The target is sarcosine oxidase subunit gamma from Alphaproteobacteria: MAKKHNLPLRGVNSDGASVQVNEVEVGYLVQLAGWGNFADAADKALRSQSLSIPTDYRAPVSRGMMTVWRIAPDRVLVRSDSKLEFASTNDLVALDLSQARVCLTLDGPGTAGLLSRVIALDFDELLFPIGTFVQTSLHHVGVLVERQRRDQLTVIIPTTWARSLTDYLISHLALAV

The starting design is a 65-residue minibinder: VTRAEKLYVYLLAETAVELTGSYDIEAVLDYIYNGGFGFKDMSFDDFEDKYYDFLKESLEEIAAQ

Co-folded model of the target and the binder:
Amino acid sequence: MAKKHNLPLRGVNSDGASVQVNEVEVGYLVQLAGWGNFADAADKALRSQSLSIPTDYRAPVSRGMMTVWRIAPDRVLVRSDSKLEFASTNDLVALDLSQARVCLTLDGPGTAGLLSRVIALDFDELLFPIGTFVQTSLHHVGVLVERQRRDQLTVIIPTTWARSLTDYLISHLALAV
Amino acid sequence: VTRAEKLYVYLLAETAVELTGSYDIEAVLDYIYNGGFGFKDMSFDDFEDKYYDFLKESLEEIAAQ
Repeated sequence: MAKKHNLPLRGVNSDGASVQVNEVEVGYLVQLAGWGNFADAADKALRSQSLSIPTDYRAPVSRGMMTVWRIAPDRVLVRSDSKLEFASTNDLVALDLSQARVCLTLDGPGTAGLLSRVIALDFDELLFPIGTFVQTSLHHVGVLVERQRRDQLTVIIPTTWARSLTDYLISHLALAV
Repeated sequence: VTRAEKLYVYLLAETAVELTGSYDIEAVLDYIYNGGFGFKDMSFDDFEDKYYDFLKESLEEIAAQ
């Protein structure tokens, strides 16, 4: 029996609160990585794009349609609607991940309830404020989760796991008509 | 192998593991070589000779995290 679900899909939690699951275009995505002088090298590279390196591992830096997440002391992830070009140096390399990630949005009053059942985090807005993100595990897969609004969260997933994680999330919902 | 080459290849190994769920050295070598990451100027045998030891060490480190 195939439990494949086409997106967008609307379902409800066990308490009746709705969740819409949608796949959205990731656009362009680049990971910057380094050794040694990463922070200075990355900040310089980001300033050429009118961005800066985040100092917070829970809050991105954004400008227009560009977002920078600091995912480790020596790693940032940069998302944009336009093509991203970063010169490699001895202290900084760039890897295009645009084809390596899928972006899901979860929207509706049931979203926090759904995610709290499948991710070991507290999704209370006081502990997971709007405009912040975490790196966490969803069904044994590393994901990036960002709160866009009180009831809307984004999940960035490695491409090869996106179908199984989507089906896993949907399996926790009753389908709506 | 230069510092920049090591960093780039290490990052590709992390990505290969994330996408495949596998720490198999042969699978990672294939992913990196055939993935359009700029190694096709050399043969696969030359690529493997150059990067095998570094990739093996890198995958052990990645697996230990």

The site includes a largely nonpolar patch formed by the target's Ala33, Gly34, Trp35, Val93 and Leu95. The target also presents charged Arg75, Asp91 and Arg101, along with Thr160 and Trp161 in a helix. The binder meets this surface mainly through its first helix. All structures and binding changes here are computed, not measured, and reflect how a model rates each variant's interface.

## Leu11 to Lys

Binder Leu11, in the first helix, rests against the target's Gln31, Ala33, Arg75 and Leu95. What happens when it becomes lysine?

The substitution is expected to hurt badly. The mutant cannot be placed reliably on the target, probably because a positive charge suits neither the nonpolar patch nor nearby Arg75.

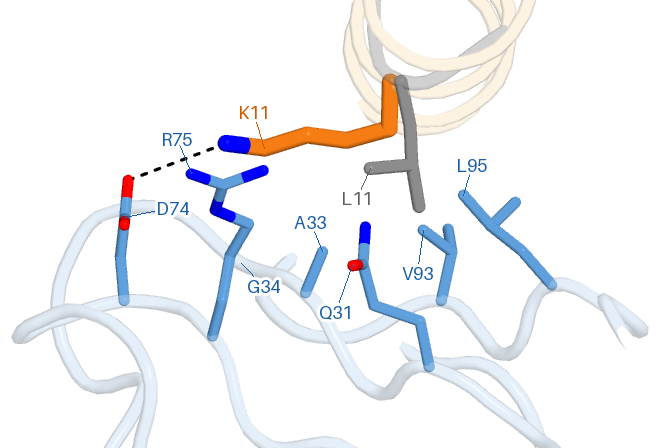
Leu11 to Lys, with the old side chain gray, the new one orange, and target residues including Ala33, Arg75 and Leu95 blue. Each close-up shows one of several predicted models, with close polar atoms joined by dashes; a bond that most other predictions lack is treated as absent in the text.

## Leu19 to Ala

Further along that helix, Leu19 touches the target's Pro158 and Thr160, and its backbone hydrogen-bonds to Thr160. How does alanine compare?

Alanine is expected to help, and this mutant becomes the current lead. The backbone bond survives while leucine's packing disappears, which suggests that a bulky nonpolar group fits poorly here.

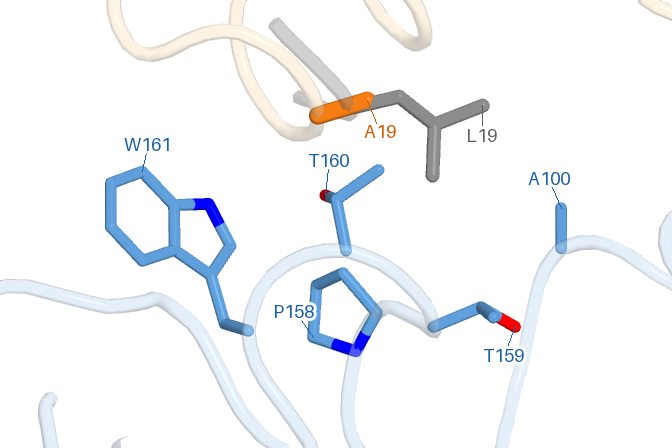
Leu19 to Ala beside target Pro158, Thr160 and Trp161.

## Leu7 to Pro

Leu7, also in the first helix, lies against the target's Gly34, Trp35 and Val93. What does proline do in its place?

It is expected to hurt severely. Proline reaches only Trp35, and binder Arg3 loses both its packing with Trp35 and its salt bridge to target Asp91. Lacking a backbone amide hydrogen, proline probably distorts the helix as well as covering less surface.

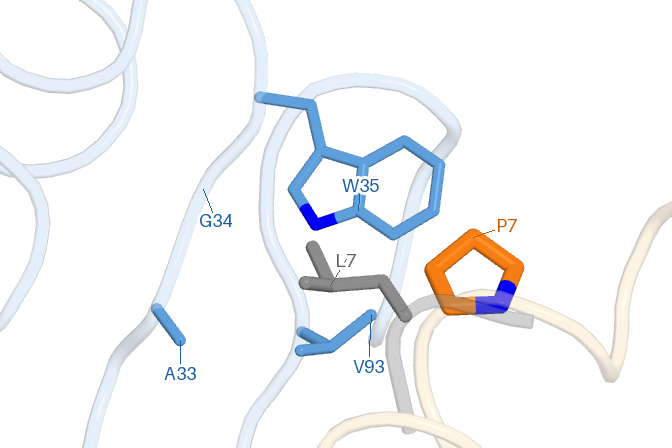
Leu7 to Pro with target Gly34, Trp35 and Val93.

## Glu60 to Lys

Glu60, in the binder's third helix, has no lasting contact with the target. Does reversing its charge matter?

Little difference is expected, so the current lead stays. Lysine does not engage the target either, which likely explains the indifference.

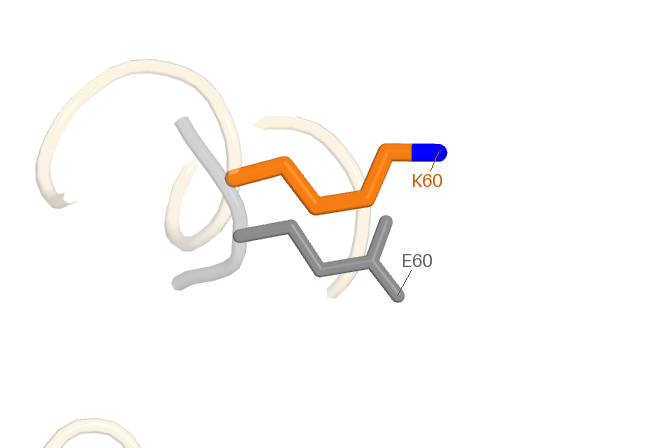
Glu60 to Lys, with no target residue close enough to draw.

## Val1 to Met

Val1 sits in a loop at the binder's amino terminus and makes no steady target contact. What comes of putting methionine there?

This substitution is expected to help, and it joins Ala19 in the current lead. Methionine forms no persistent contact either, so the contacts leave the gain unexplained.

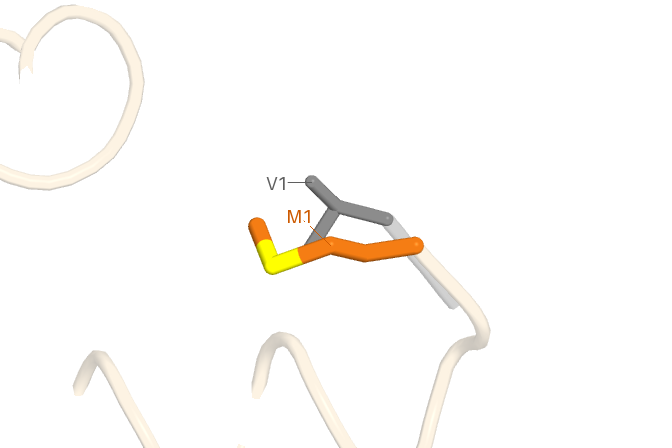
Val1 to Met, with no target residue in drawing range.

## Lys40 to Asp

Lys40 occupies a binder loop without consistently touching the target. How does a negatively charged aspartate fare?

Predicted binding is about the same, and Lys40 is retained. Aspartate also finds no steady partner, so the charge here seems to matter little.

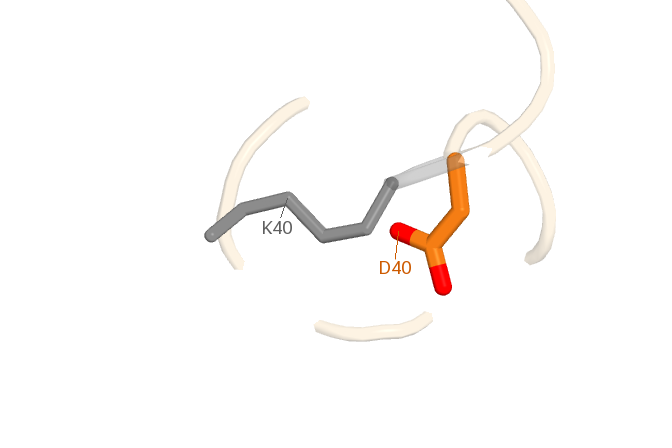
Lys40 to Asp, too far from the target for its residues to appear.

## Tyr10 to Pro

Tyr10, in the binder's first helix, only grazes target Arg75. What follows when proline replaces it?

The change is expected to hurt. Proline has no regular target contact, and neighboring binder Leu11 loses touch with Arg75. A disturbed helix may matter more here than the missing ring, though this mutant cannot separate the two.

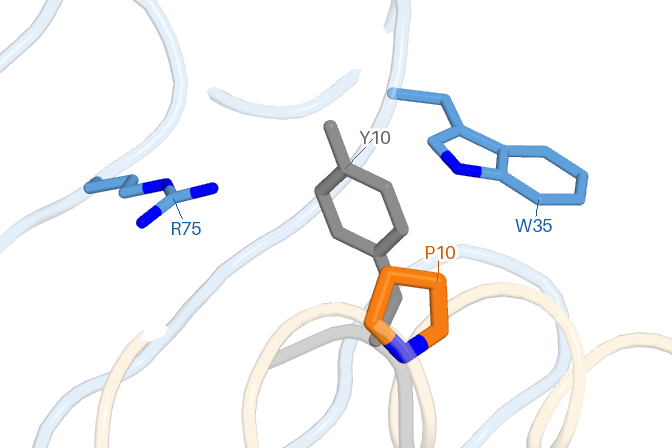
Tyr10 to Pro near target Trp35 and Arg75.

## Leu11 to Val

Binder Leu11 still contacts the target's Gln31, Ala33, Arg75 and Leu95. What is the effect of shortening it to valine?

Valine is expected to be neutral, and the current lead keeps leucine. Only the Ala33 contact remains. Together with the lysine mutant, this suggests that nonpolar character matters more than reach at this position.

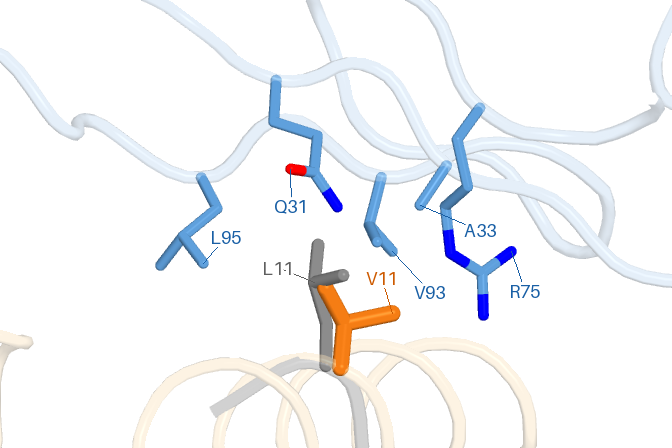
Leu11 to Val among target Gln31, Ala33, Arg75 and Leu95.

## Glu18 to Phe

Glu18, in the first helix, forms a salt bridge with target Arg101 and hydrogen-bonds through its backbone to target Trp161. How does an aromatic ring perform here?

Phenylalanine is expected to hurt greatly. It lies against the target's Arg101, Gly142 and Pro158, while binder Thr15 and Tyr31 gain contacts with target Leu95 and Thr160, respectively. The added packing apparently cannot make up for the lost salt bridge and hydrogen bond.

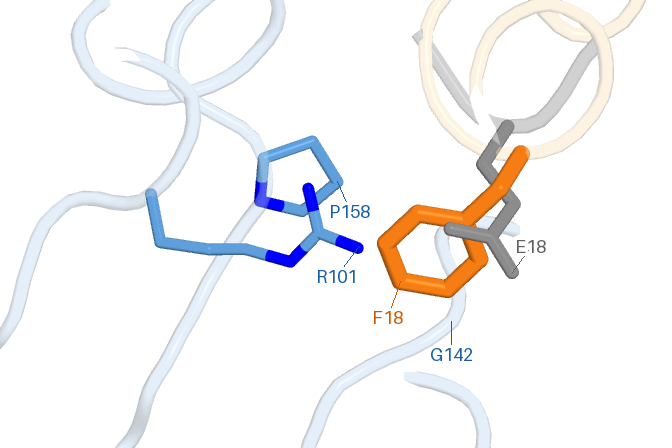
Glu18 to Phe with target Arg101, Gly142 and Pro158.

## Ala27 to Glu

Ala27, in the binder's second helix, has no stable target contact. What does a longer, acidic side chain do?

It is expected neither to help nor to hurt, and is not carried forward. Glutamate likewise stays out of the interface, presumably facing solvent.

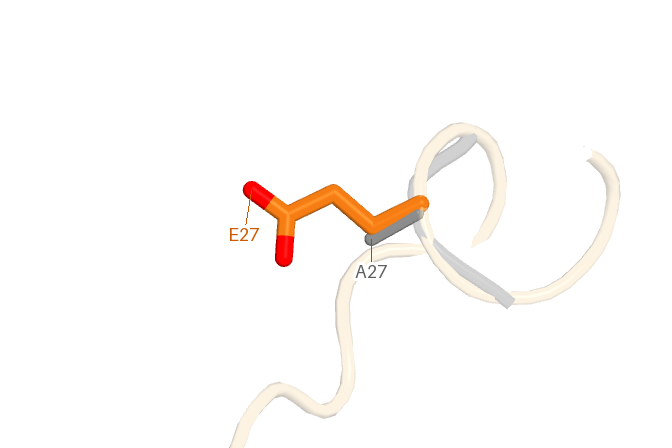
Ala27 to Glu, with no target residue near enough to show.

## Leu7 to Phe

Binder Leu7 meets the target's Gly34, Trp35 and Val93. What if the larger phenylalanine takes over?

No real change is expected, so leucine stays. The ring keeps those contacts and adds target Ala33. However, binder Arg3 loses its salt bridge to target Asp91, and binder Leu11 parts from target Arg75 and Leu95. The gains and losses may cancel.

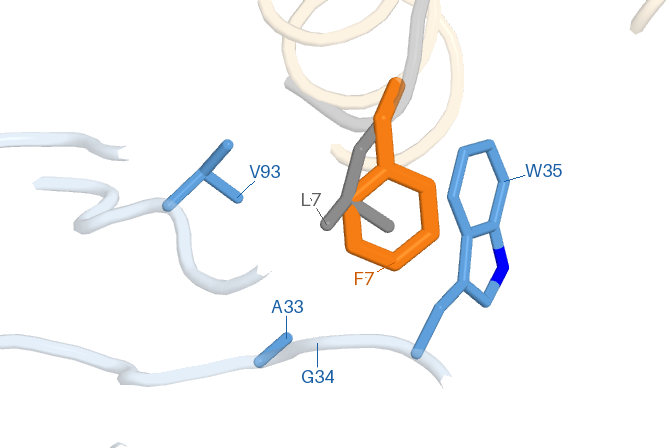
Leu7 to Phe beside target Ala33, Gly34, Trp35 and Val93.

## Phe54 to Gln

Phe54, in the third helix, touches target Trp35 in the starting design but has no steady target contact in the current lead. How does polar glutamine compare?

Glutamine is expected to help, and it enters the current lead alongside Met1 and Ala19. It makes no lasting target contact itself, but binder Leu7 now reaches target Ala33. The benefit may be indirect, arising from how the first helix settles.

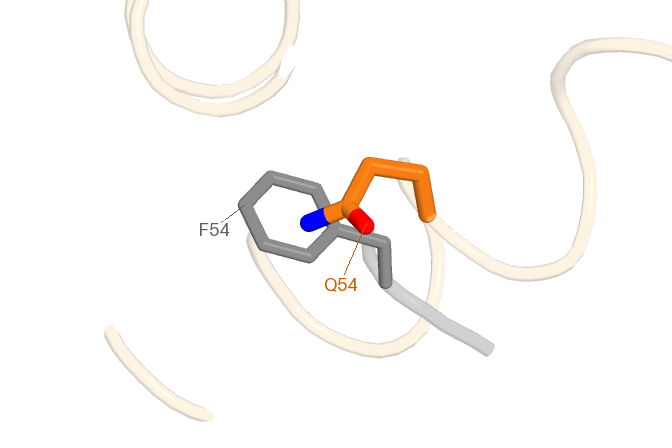
Phe54 to Gln, with no target residue close enough to appear.

## Leu7 to His

Binder Leu7 now covers the target's Ala33, Gly34, Trp35 and Val93. What does histidine make of this spot?

Histidine is expected to hurt. It holds Trp35 and Val93 but gives up Ala33 and Gly34, and contacts shift elsewhere, with binder Arg3 leaving Trp35 and binder Tyr10 meeting it. Since phenylalanine is tolerated, polarity is a likelier cause than ring size.

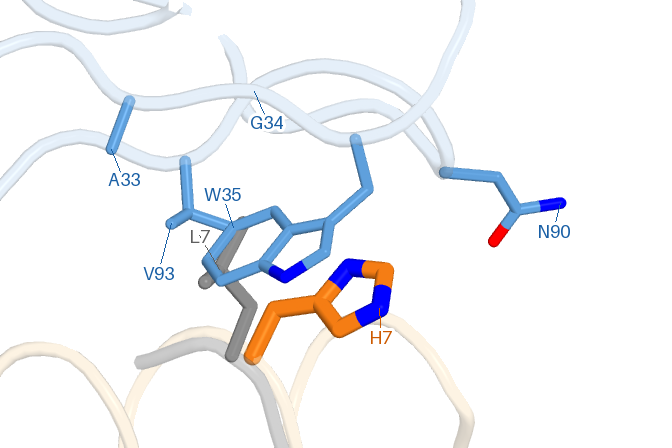
Leu7 to His with target Ala33, Gly34, Trp35 and Val93.

## Arg3 to Val

Early in the first helix, Arg3 leans on target Trp35, hydrogen-bonds to the backbone of target Asn90 and forms a salt bridge with target Asp91. What happens with valine?

Predicted binding holds about level, and the current lead keeps arginine. Valine preserves only the Trp35 contact, so the polar interactions here appear dispensable.

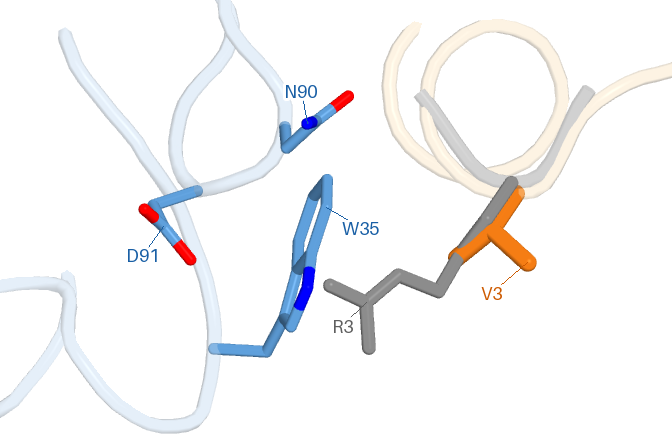
Arg3 to Val near target Trp35, Asn90 and Asp91.

## Ala19 to Gln

In the current lead, Ala19 touches target Thr160 and hydrogen-bonds to it through the binder's backbone. Does glutamine change the picture?

The substitution is expected to make little difference, so alanine remains. Glutamine keeps these interactions, reaches target Pro158 and adds hydrogen bonds, including to the backbones of target Ala100, Thr159 and Thr160. Those bonds may only repay the cost of shedding water. Its tolerance also suggests that size alone is not leucine's drawback here.

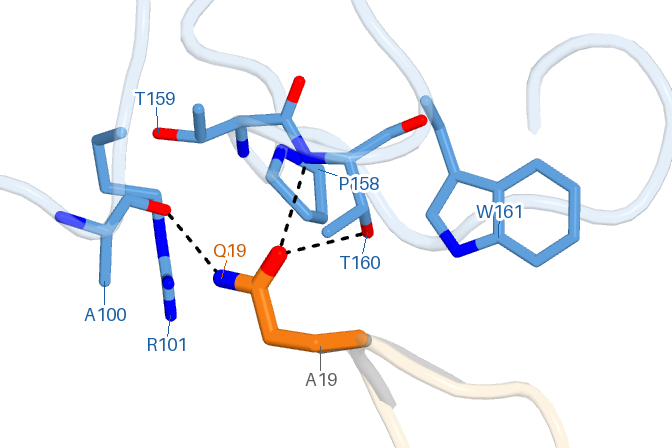
Ala19 to Gln with target Ala100, Pro158, Thr159 and Thr160.

## Tyr31 to Ile

Tyr31, in the binder's second helix, lightly brushes the target's Ala100 and Thr160. How does isoleucine fare?

It is expected to hurt. Isoleucine contacts target Trp161 instead, and binder Ala19 loses its packing against Thr160. The branched side chain may alter how this part of the binder sits.

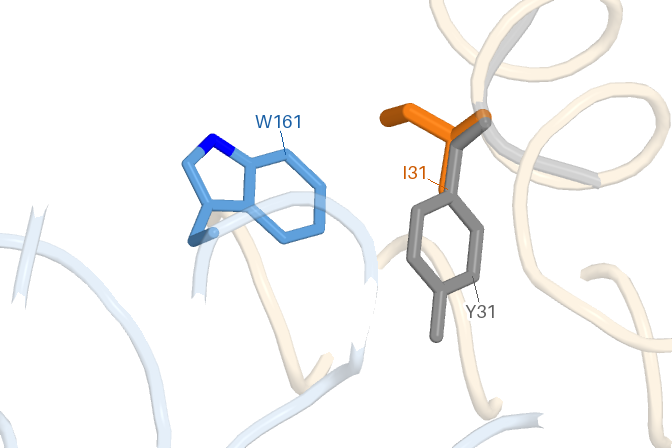
Tyr31 to Ile near target Trp161, with the old binder laid onto the new pose.

## The best design and what the predictions favor

The best design combines Val1 to Met, Leu19 to Ala and Phe54 to Gln, and its predicted binding is far better than the start's: MTRAEKLYVYLLAETAVEATGSYDIEAVLDYIYNGGFGFKDMSFDDFEDKYYDQLKESLEEIAAQ

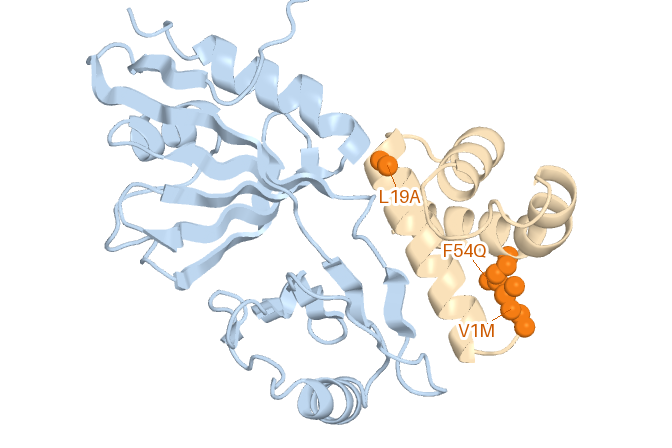
The whole final complex, with the target pale blue, the binder pale orange and side chains that differ from the start as orange spheres.

The binder's first helix carries most of this confidently modelled interface. Its Leu7, Tyr8, Leu11 and Leu12, joined by loop residue Phe37, cover the target's nonpolar patch, while binder Thr15 touches target Leu97. Binder Glu14 and Glu18 pair with target Arg75 and Arg101, respectively.

On the binder, the predictions favor nonpolar side chains at position 7 (leucine or phenylalanine) and position 11 (leucine or valine), glutamate at 18, and alanine or glutamine over leucine at 19. Position 3 accepts arginine or valine against target Trp35, and position 31 prefers tyrosine to isoleucine. Met1 and Gln54 are favored despite lacking steady target contacts. The predictions argue against proline in the first helix, lysine or histidine at the tested positions on the nonpolar patch, and trading the Glu18 salt bridge for aromatic packing.